Biochemist: A phenylalanine sits beside a histidine in the helical site on our target, an Hpt domain-containing protein from Celeribacter sp. The binder is a nanobody, numbered sequentially.

Target: MINISSLKTLENEIGYEDFMEVATLFLSEMDEALEKLPQIKDAPAMGDTLHFLKGASLNLGLTEFSELCISGEHHAKLGQIDAIDSAKIAEVYTASRHCLTDYLSGIGNTD

Starting nanobody: QVQLVESGGGLVQPGRSLRLSCAASGYPSSLLYMAWYRQAPGKQRELVASIFILGDTDYADSVKGRFTISRDNGKNTVYLQMNSLKPEDTAVYYCNVMFTSYWGQGTQVTVSS

Modelled complex:
Amino acid sequence: MINISSLKTLENEIGYEDFMEVATLFLSEMDEALEKLPQIKDAPAMGDTLHFLKGASLNLGLTEFSELCISGEHHAKLGQIDAIDSAKIAEVYTASRHCLTDYLSGIGNTD
Amino acid sequence: QVQLVESGGGLVQPGRSLRLSCAASGYPSSLLYMAWYRQAPGKQRELVASIFILGDTDYADSVKGRFTISRDNGKNTVYLQMNSLKPEDTAVYYCNVMFTSYWGQGTQVTVSS
Repeated sequence: MINISSLKTLENEIGYEDFMEVATLFLSEMDEALEKLPQIKDAPAMGDTLHFLKGASLNLGLTEFSELCISGEHHAKLGQIDAIDSAKIAEVYTASRHCLTDYLSGIGNTD
Repeated sequence: QVQLVESGGGLVQPGRSLRLSCAASGYPSSLLYMAWYRQAPGKQRELVASIFILGDTDYADSVKGRFTISRDNGKNTVYLQMNSLKPEDTAVYYCNVMFTSYWGQGTQVTVSS
């Protein structure tokens, strides 16, 4: 569900406090993008949104979710919005989000 | 309050170069996502280049090989190096951070003889 190595890489690159702030902001931005996703009818706009979600998820180690975003971005670039299952994307995001927030809670309380 | 300060636009001849910069202030940490969009008169705003906090980049097909996006995480600043400029690159260029939230006011780039 999540790749801990990717999370540790990000933390090592920017430091613990920045990592926690960035992870929180990533989740907020992804939440907002996911809320809008079912309403997007313009293929370029859908592609831009899925491109962001792909990059954000890869940086946070959301491996399974990132695969759906990669596939969705590909379909959007071909103008195939109807092939993009936004409900499935949201379902996998919700599960991945829980795993990530649990991880973040764990490292914040390791004392 | 995040504030974005864009610079580097101008009027140049075809084949010349420009370097755009956008500094984000009012934000206490490194920004996850930084991007350049552009909008030519009568056209929709389009993504030109994007860069994430770990340095992964993407480019519009029309600018690949000519434009380079980069960032300085210590300054929350994103750059766009634009080489081999063409009249078709004429547009207002906008800095975007945090995908959904913050946009610059734009800087004009004009490529003309």

Structural biologist: Every structure and outcome here is a computed prediction, not a measurement. The starting design is our first reference, and its Tyr33, Phe52 and Phe99 surround the target's own Phe52.

Biochemist: Would the nanobody mutation Phe52→Asn help or hurt?

Structural biologist: Hurt badly, by prediction. The CDR2 ring lies against target Phe52, Gly55 and Ala56; with asparagine, the nanobody has no reliable placement. A small polar group probably cannot cover that nonpolar patch.

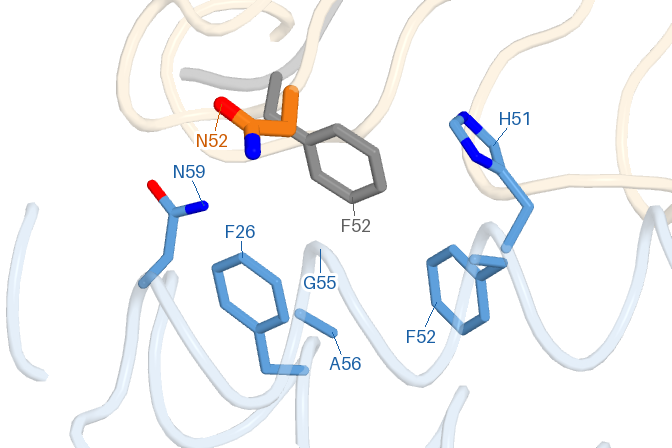
Phe52→Asn overlaid near target Phe52, Gly55 and Ala56, with the old side chain gray, the new orange and target residues blue. Dashes in these pictures mark polar contacts in a single prediction; the text counts only contacts that most of the models share.

Biochemist: Which way does Ser30→Arg shift affinity?

Structural biologist: Neither way, in the prediction. This CDR1 serine grazes target Val22, while arginine reaches target Ile14 and forms a salt bridge with Asp18. Exposed ion pairs often gain little over hydration.

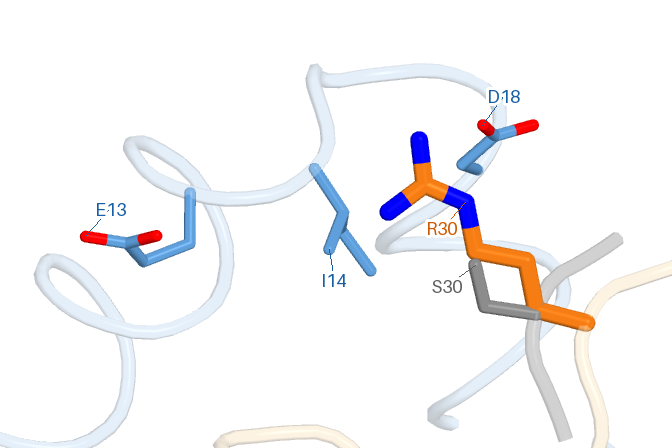
Ser30→Arg with target Glu13, Ile14 and Asp18.

Biochemist: What should I expect from Ser101→Thr?

Structural biologist: No appreciable effect on predicted binding. The CDR3 serine's hydrogen bond to target Glu29 goes, as do nanobody Thr100's bonds to target Glu29 and Glu32, so these seem dispensable.

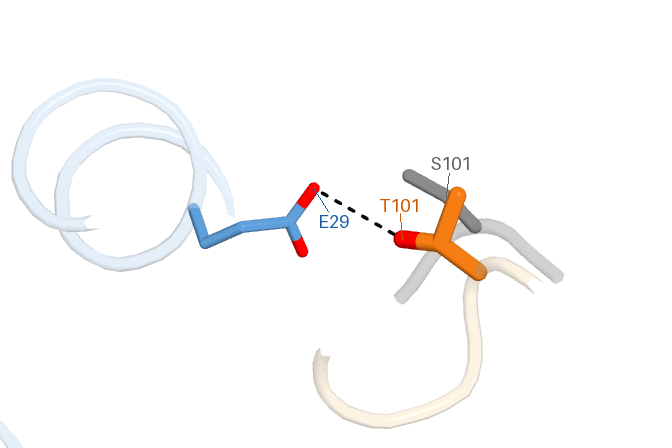
Ser101→Thr with target Glu29.

Biochemist: Ser29→Gly with Ser50→Val: better, worse or a tie?

Structural biologist: Predicted far worse. Nanobody Ser29 hydrogen-bonds to target Glu21, and Ser50, in CDR2, to target His51. Both hydroxyls go and the pose becomes uncertain, but neither mutation can be singled out.

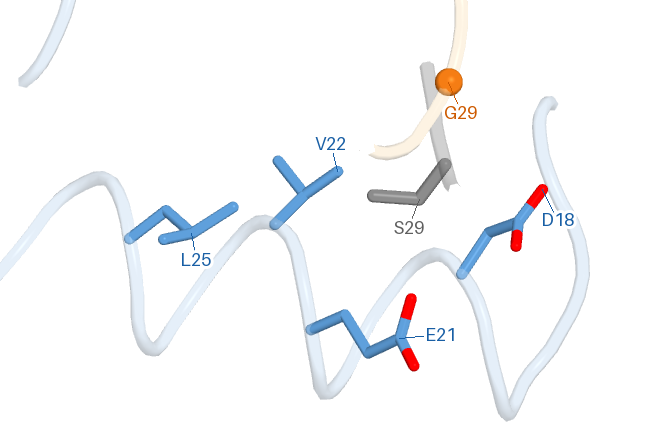
Ser29→Gly overlaid near target Asp18, Glu21, Val22 and Leu25.

Biochemist: Does Phe99→Arg improve, impair or maintain binding?

Structural biologist: It is predicted to impair it. The CDR3 ring rests on target Asp48, Thr49 and Phe52; arginine keeps only Phe52, and contacts shift elsewhere. A charged tip probably fills this spot less well.

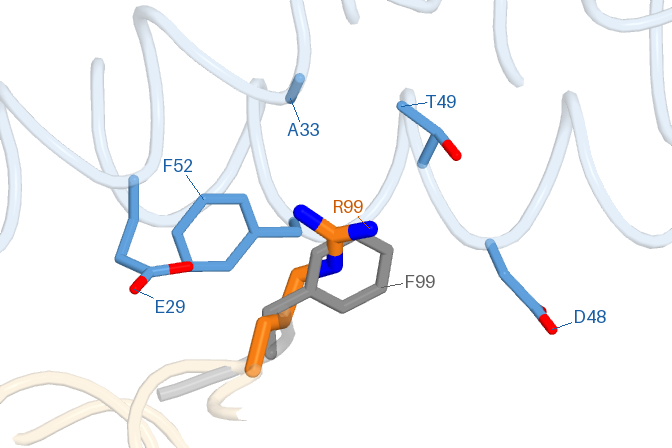
Phe99→Arg with target Asp48, Thr49 and Phe52.

Biochemist: Would Met98→Arg help or hurt?

Structural biologist: Neither, computationally. In CDR3, methionine touches target Leu25 and Glu29. Arginine gives up Leu25 for a salt bridge with Glu29, apparently an even trade.

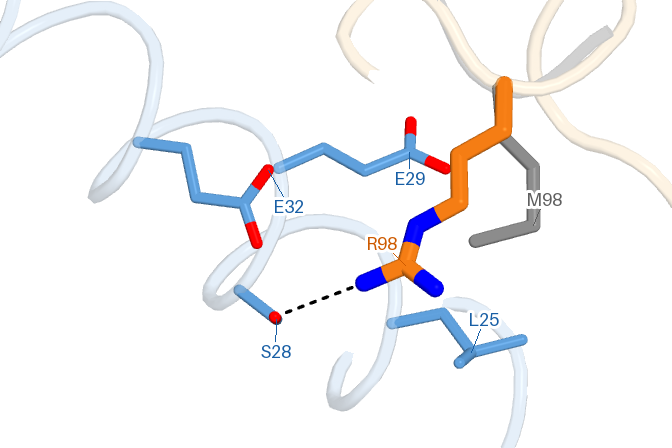
Met98→Arg with target Leu25 and Glu29.

Biochemist: Where does affinity go with Asp58→Trp and Thr100→Asp?

Structural biologist: Upward, by prediction, making this the reference. In CDR2, tryptophan keeps contact with target His51, losing a hydrogen bond but removing a negative charge near target Glu73. Nanobody Asp100 drops threonine's bonds to target Glu29 and Glu32. Relieved repulsion could explain the gain, though neither mutation is isolated.

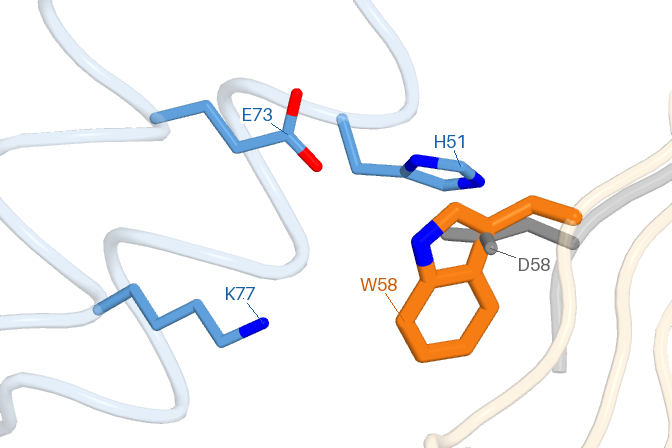
Asp58→Trp with target His51, Glu73 and Lys77.

Biochemist: What is the expected effect of Pro28→His, Tyr33→Thr and Phe52→Tyr together?

Structural biologist: Greatly diminished predicted binding, with no dependable pose. Nanobody Pro28 only skims the target, but Tyr33 and Phe52 both meet target Phe52. Shrinking one and adding a hydroxyl to the other may spoil that aromatic cluster.

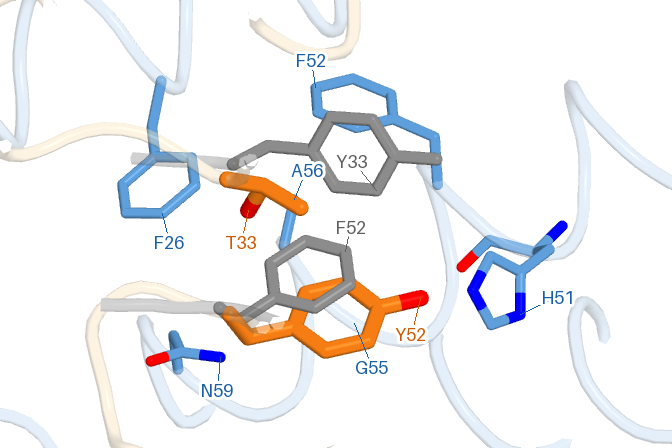
Phe52→Tyr and Tyr33→Thr overlaid near target Phe26, His51 and Phe52.

Biochemist: How would you tag Leu54→Pro?

Structural biologist: Far worse, as modelled. Leucine leans on target Leu10 and Glu13, whereas the proline variant cannot be placed with confidence. Proline shortens the nonpolar reach and may distort CDR2.

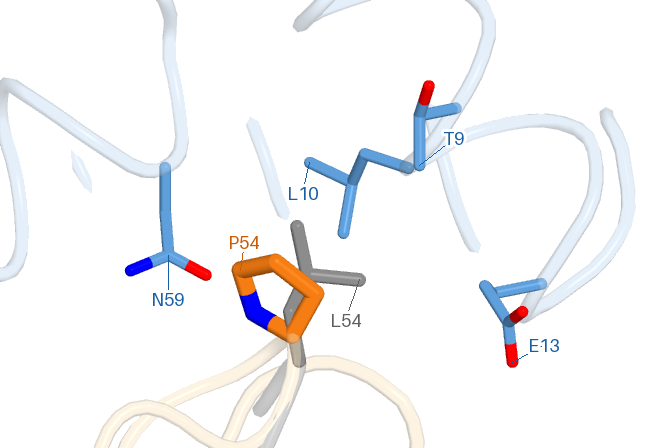
Leu54→Pro overlaid near target Leu10 and Glu13.

Biochemist: What is your estimate for Pro28→Asn?

Structural biologist: It maintains predicted binding. Proline brushes target Asp18 and Glu21, and asparagine makes no lasting contact, so there seems little to lose at this CDR1 position.

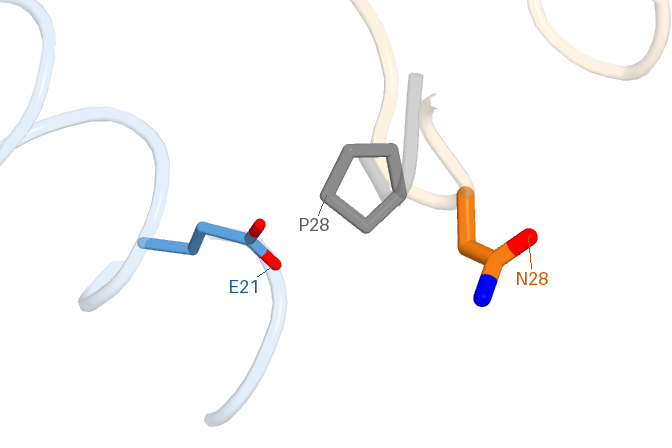
Pro28→Asn with target Glu21.

Biochemist: Would Ile53→Arg, Leu54→Phe and Phe99→Tyr together help or hurt?

Structural biologist: Hurt severely, the prediction says. Arginine trades target Ile14 and Phe26 for a salt bridge with Glu13. Phenylalanine leaves target Leu10 and Glu13, just grazing Asn59. Tyrosine hydrogen-bonds to target Thr49 but loses Asp48. The two chains' Phe52 rings also separate. The new polar bonds apparently cannot replace the lost packing.

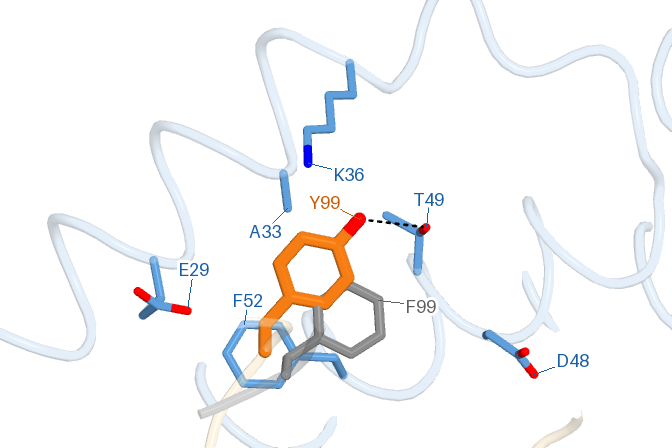
Phe99→Tyr with target Asp48, Thr49 and Phe52.

Biochemist: In which direction does Asp56→Gln move affinity?

Structural biologist: Sharply upward in the prediction, and it becomes the reference. The CDR2 aspartate hardly reaches target Asn59, while glutamine hydrogen-bonds to it. Extra length probably helps, as may shedding a negative charge near an acidic target.

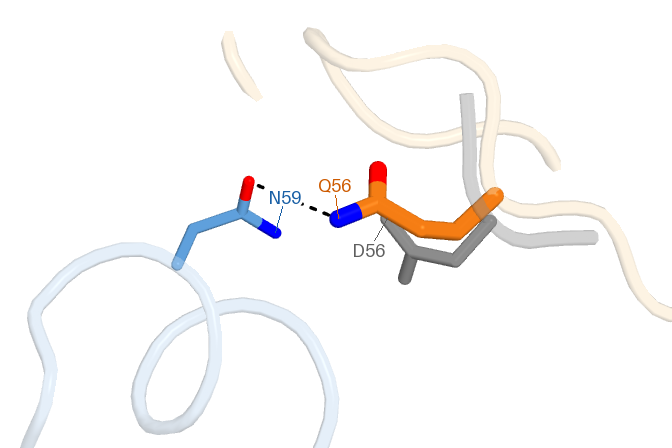
Asp56→Gln with target Asn59.

Biochemist: What do you expect from Phe52→Lys, Leu54→Glu and Trp58→Glu?

Structural biologist: Much weaker predicted binding, and no settled pose. Charges replace the side chains covering target Phe52, Leu10 and His51. Burying them is probably costly, though their shares cannot be separated.

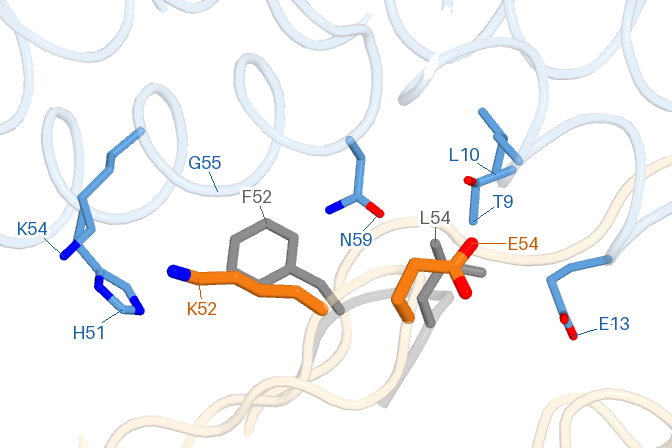
Phe52→Lys and Leu54→Glu overlaid near target Leu10, Glu13 and Gly55.

Biochemist: Better, worse or a tie for Pro28→Lys, Phe99→Met and Ser101→Asp?

Structural biologist: Predicted better, so all three enter the reference. Lysine lightly touches target Glu21, methionine keeps the ring's contacts with target Asp48, Thr49 and Phe52, and aspartate forms a salt bridge with target Lys36, where serine only brushed Glu32. Nanobody Ser29 also settles against target Glu21 and Val22, and Ser30 gains a backbone hydrogen bond to target Asp18. The credit cannot be divided.

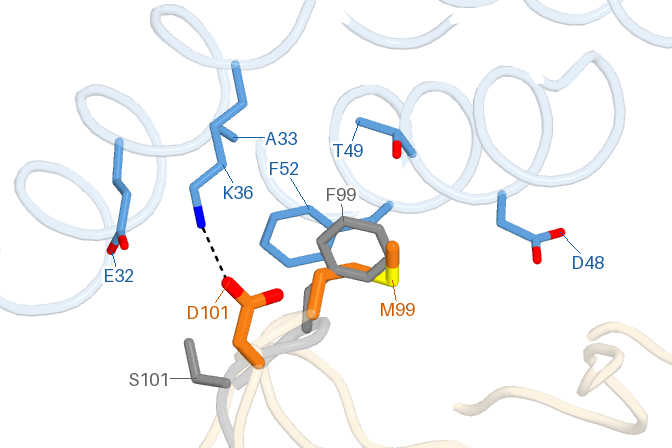
Phe99→Met and Ser101→Asp with target Lys36, Asp48, Thr49 and Phe52.

Biochemist: Do Ser29→Val and Ser30→Trp improve, impair or maintain binding?

Structural biologist: They greatly impair it, as computed. Valine loses target Glu21 and Val22, tryptophan loses the hydrogen bonds to target Asp18, and contacts rearrange beyond CDR1. The larger side chains may not fit this close approach.

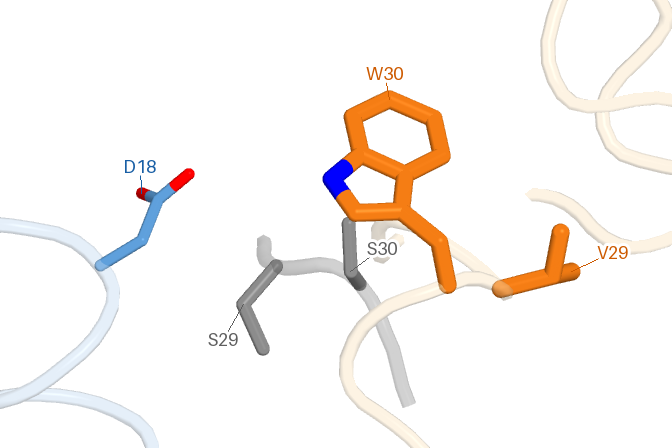
Ser29→Val and Ser30→Trp near target Asp18, with the earlier binder overlaid.

Biochemist: Would Ser29→Ile alone help or hurt?

Structural biologist: Hurt greatly, by prediction. Isoleucine loses target Glu21 and Val22, and nanobody Ser30 lets go of target Asp18, although nanobody Lys28 pairs with it instead. Branched bulk seems to displace the loop.

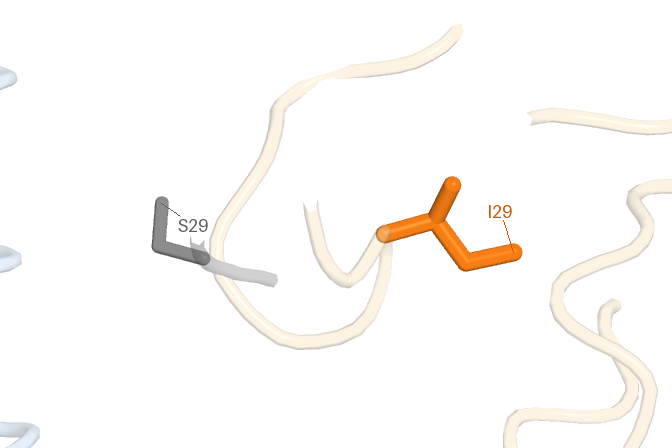
Ser29→Ile with the earlier binder overlaid and no target residue close enough to draw.

Biochemist: Which way does Tyr27→Asn shift affinity?

Structural biologist: Steeply downward, as predicted. Tyrosine only skims target Leu25, so losing that contact hardly explains it. But nanobody Ser29 and Ser30 lose contacts too, suggesting the ring supports CDR1's shape.

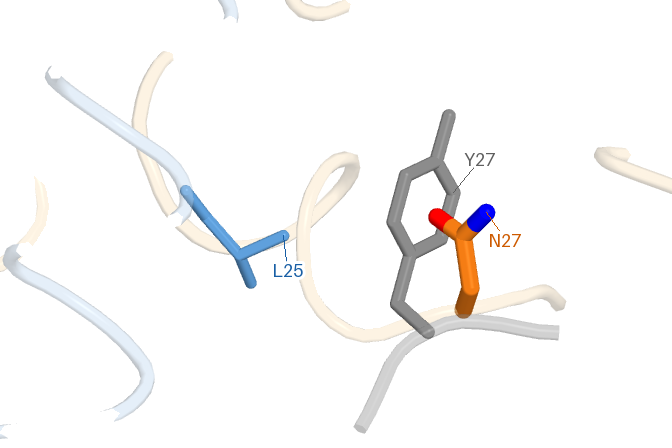
Tyr27→Asn with target Leu25.

Biochemist: Which design is best overall?

Structural biologist: The one carrying Pro28→Lys, Asp56→Gln, Asp58→Trp, Phe99→Met, Thr100→Asp and Ser101→Asp. It has a confidently modelled interface and is predicted to bind far better than the start.

Final nanobody: QVQLVESGGGLVQPGRSLRLSCAASGYKSSLLYMAWYRQAPGKQRELVASIFILGQTWYADSVKGRFTISRDNGKNTVYLQMNSLKPEDTAVYYCNVMMDDYWGQGTQVTVSS

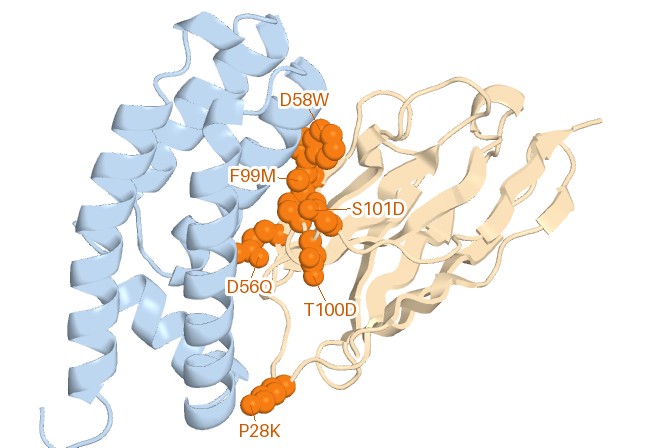
The final complex, target pale blue and nanobody pale orange, with side chains that differ from the start as orange spheres.

Biochemist: So what does this target want from a binder?

Structural biologist: The predictions favor nonpolar cover around target Phe52, from nanobody Phe52, Tyr33 and methionine or phenylalanine at 99, and over target Leu10 and Ile14, from nanobody Ile53 and Leu54. In CDR1 they favor Tyr27 and a small serine at 29, while position 28 is more tolerant.

At the edges, the clearest predicted gain is nanobody Gln56 reaching target Asn59. Trp58 against target His51 and Asp101 facing target Lys36 are favored too, though only in combinations. The predictions argue against polar or charged replacements in the nonpolar core, proline at nanobody position 54 and branched bulk at 29, and an added salt bridge alone need not bring any gain.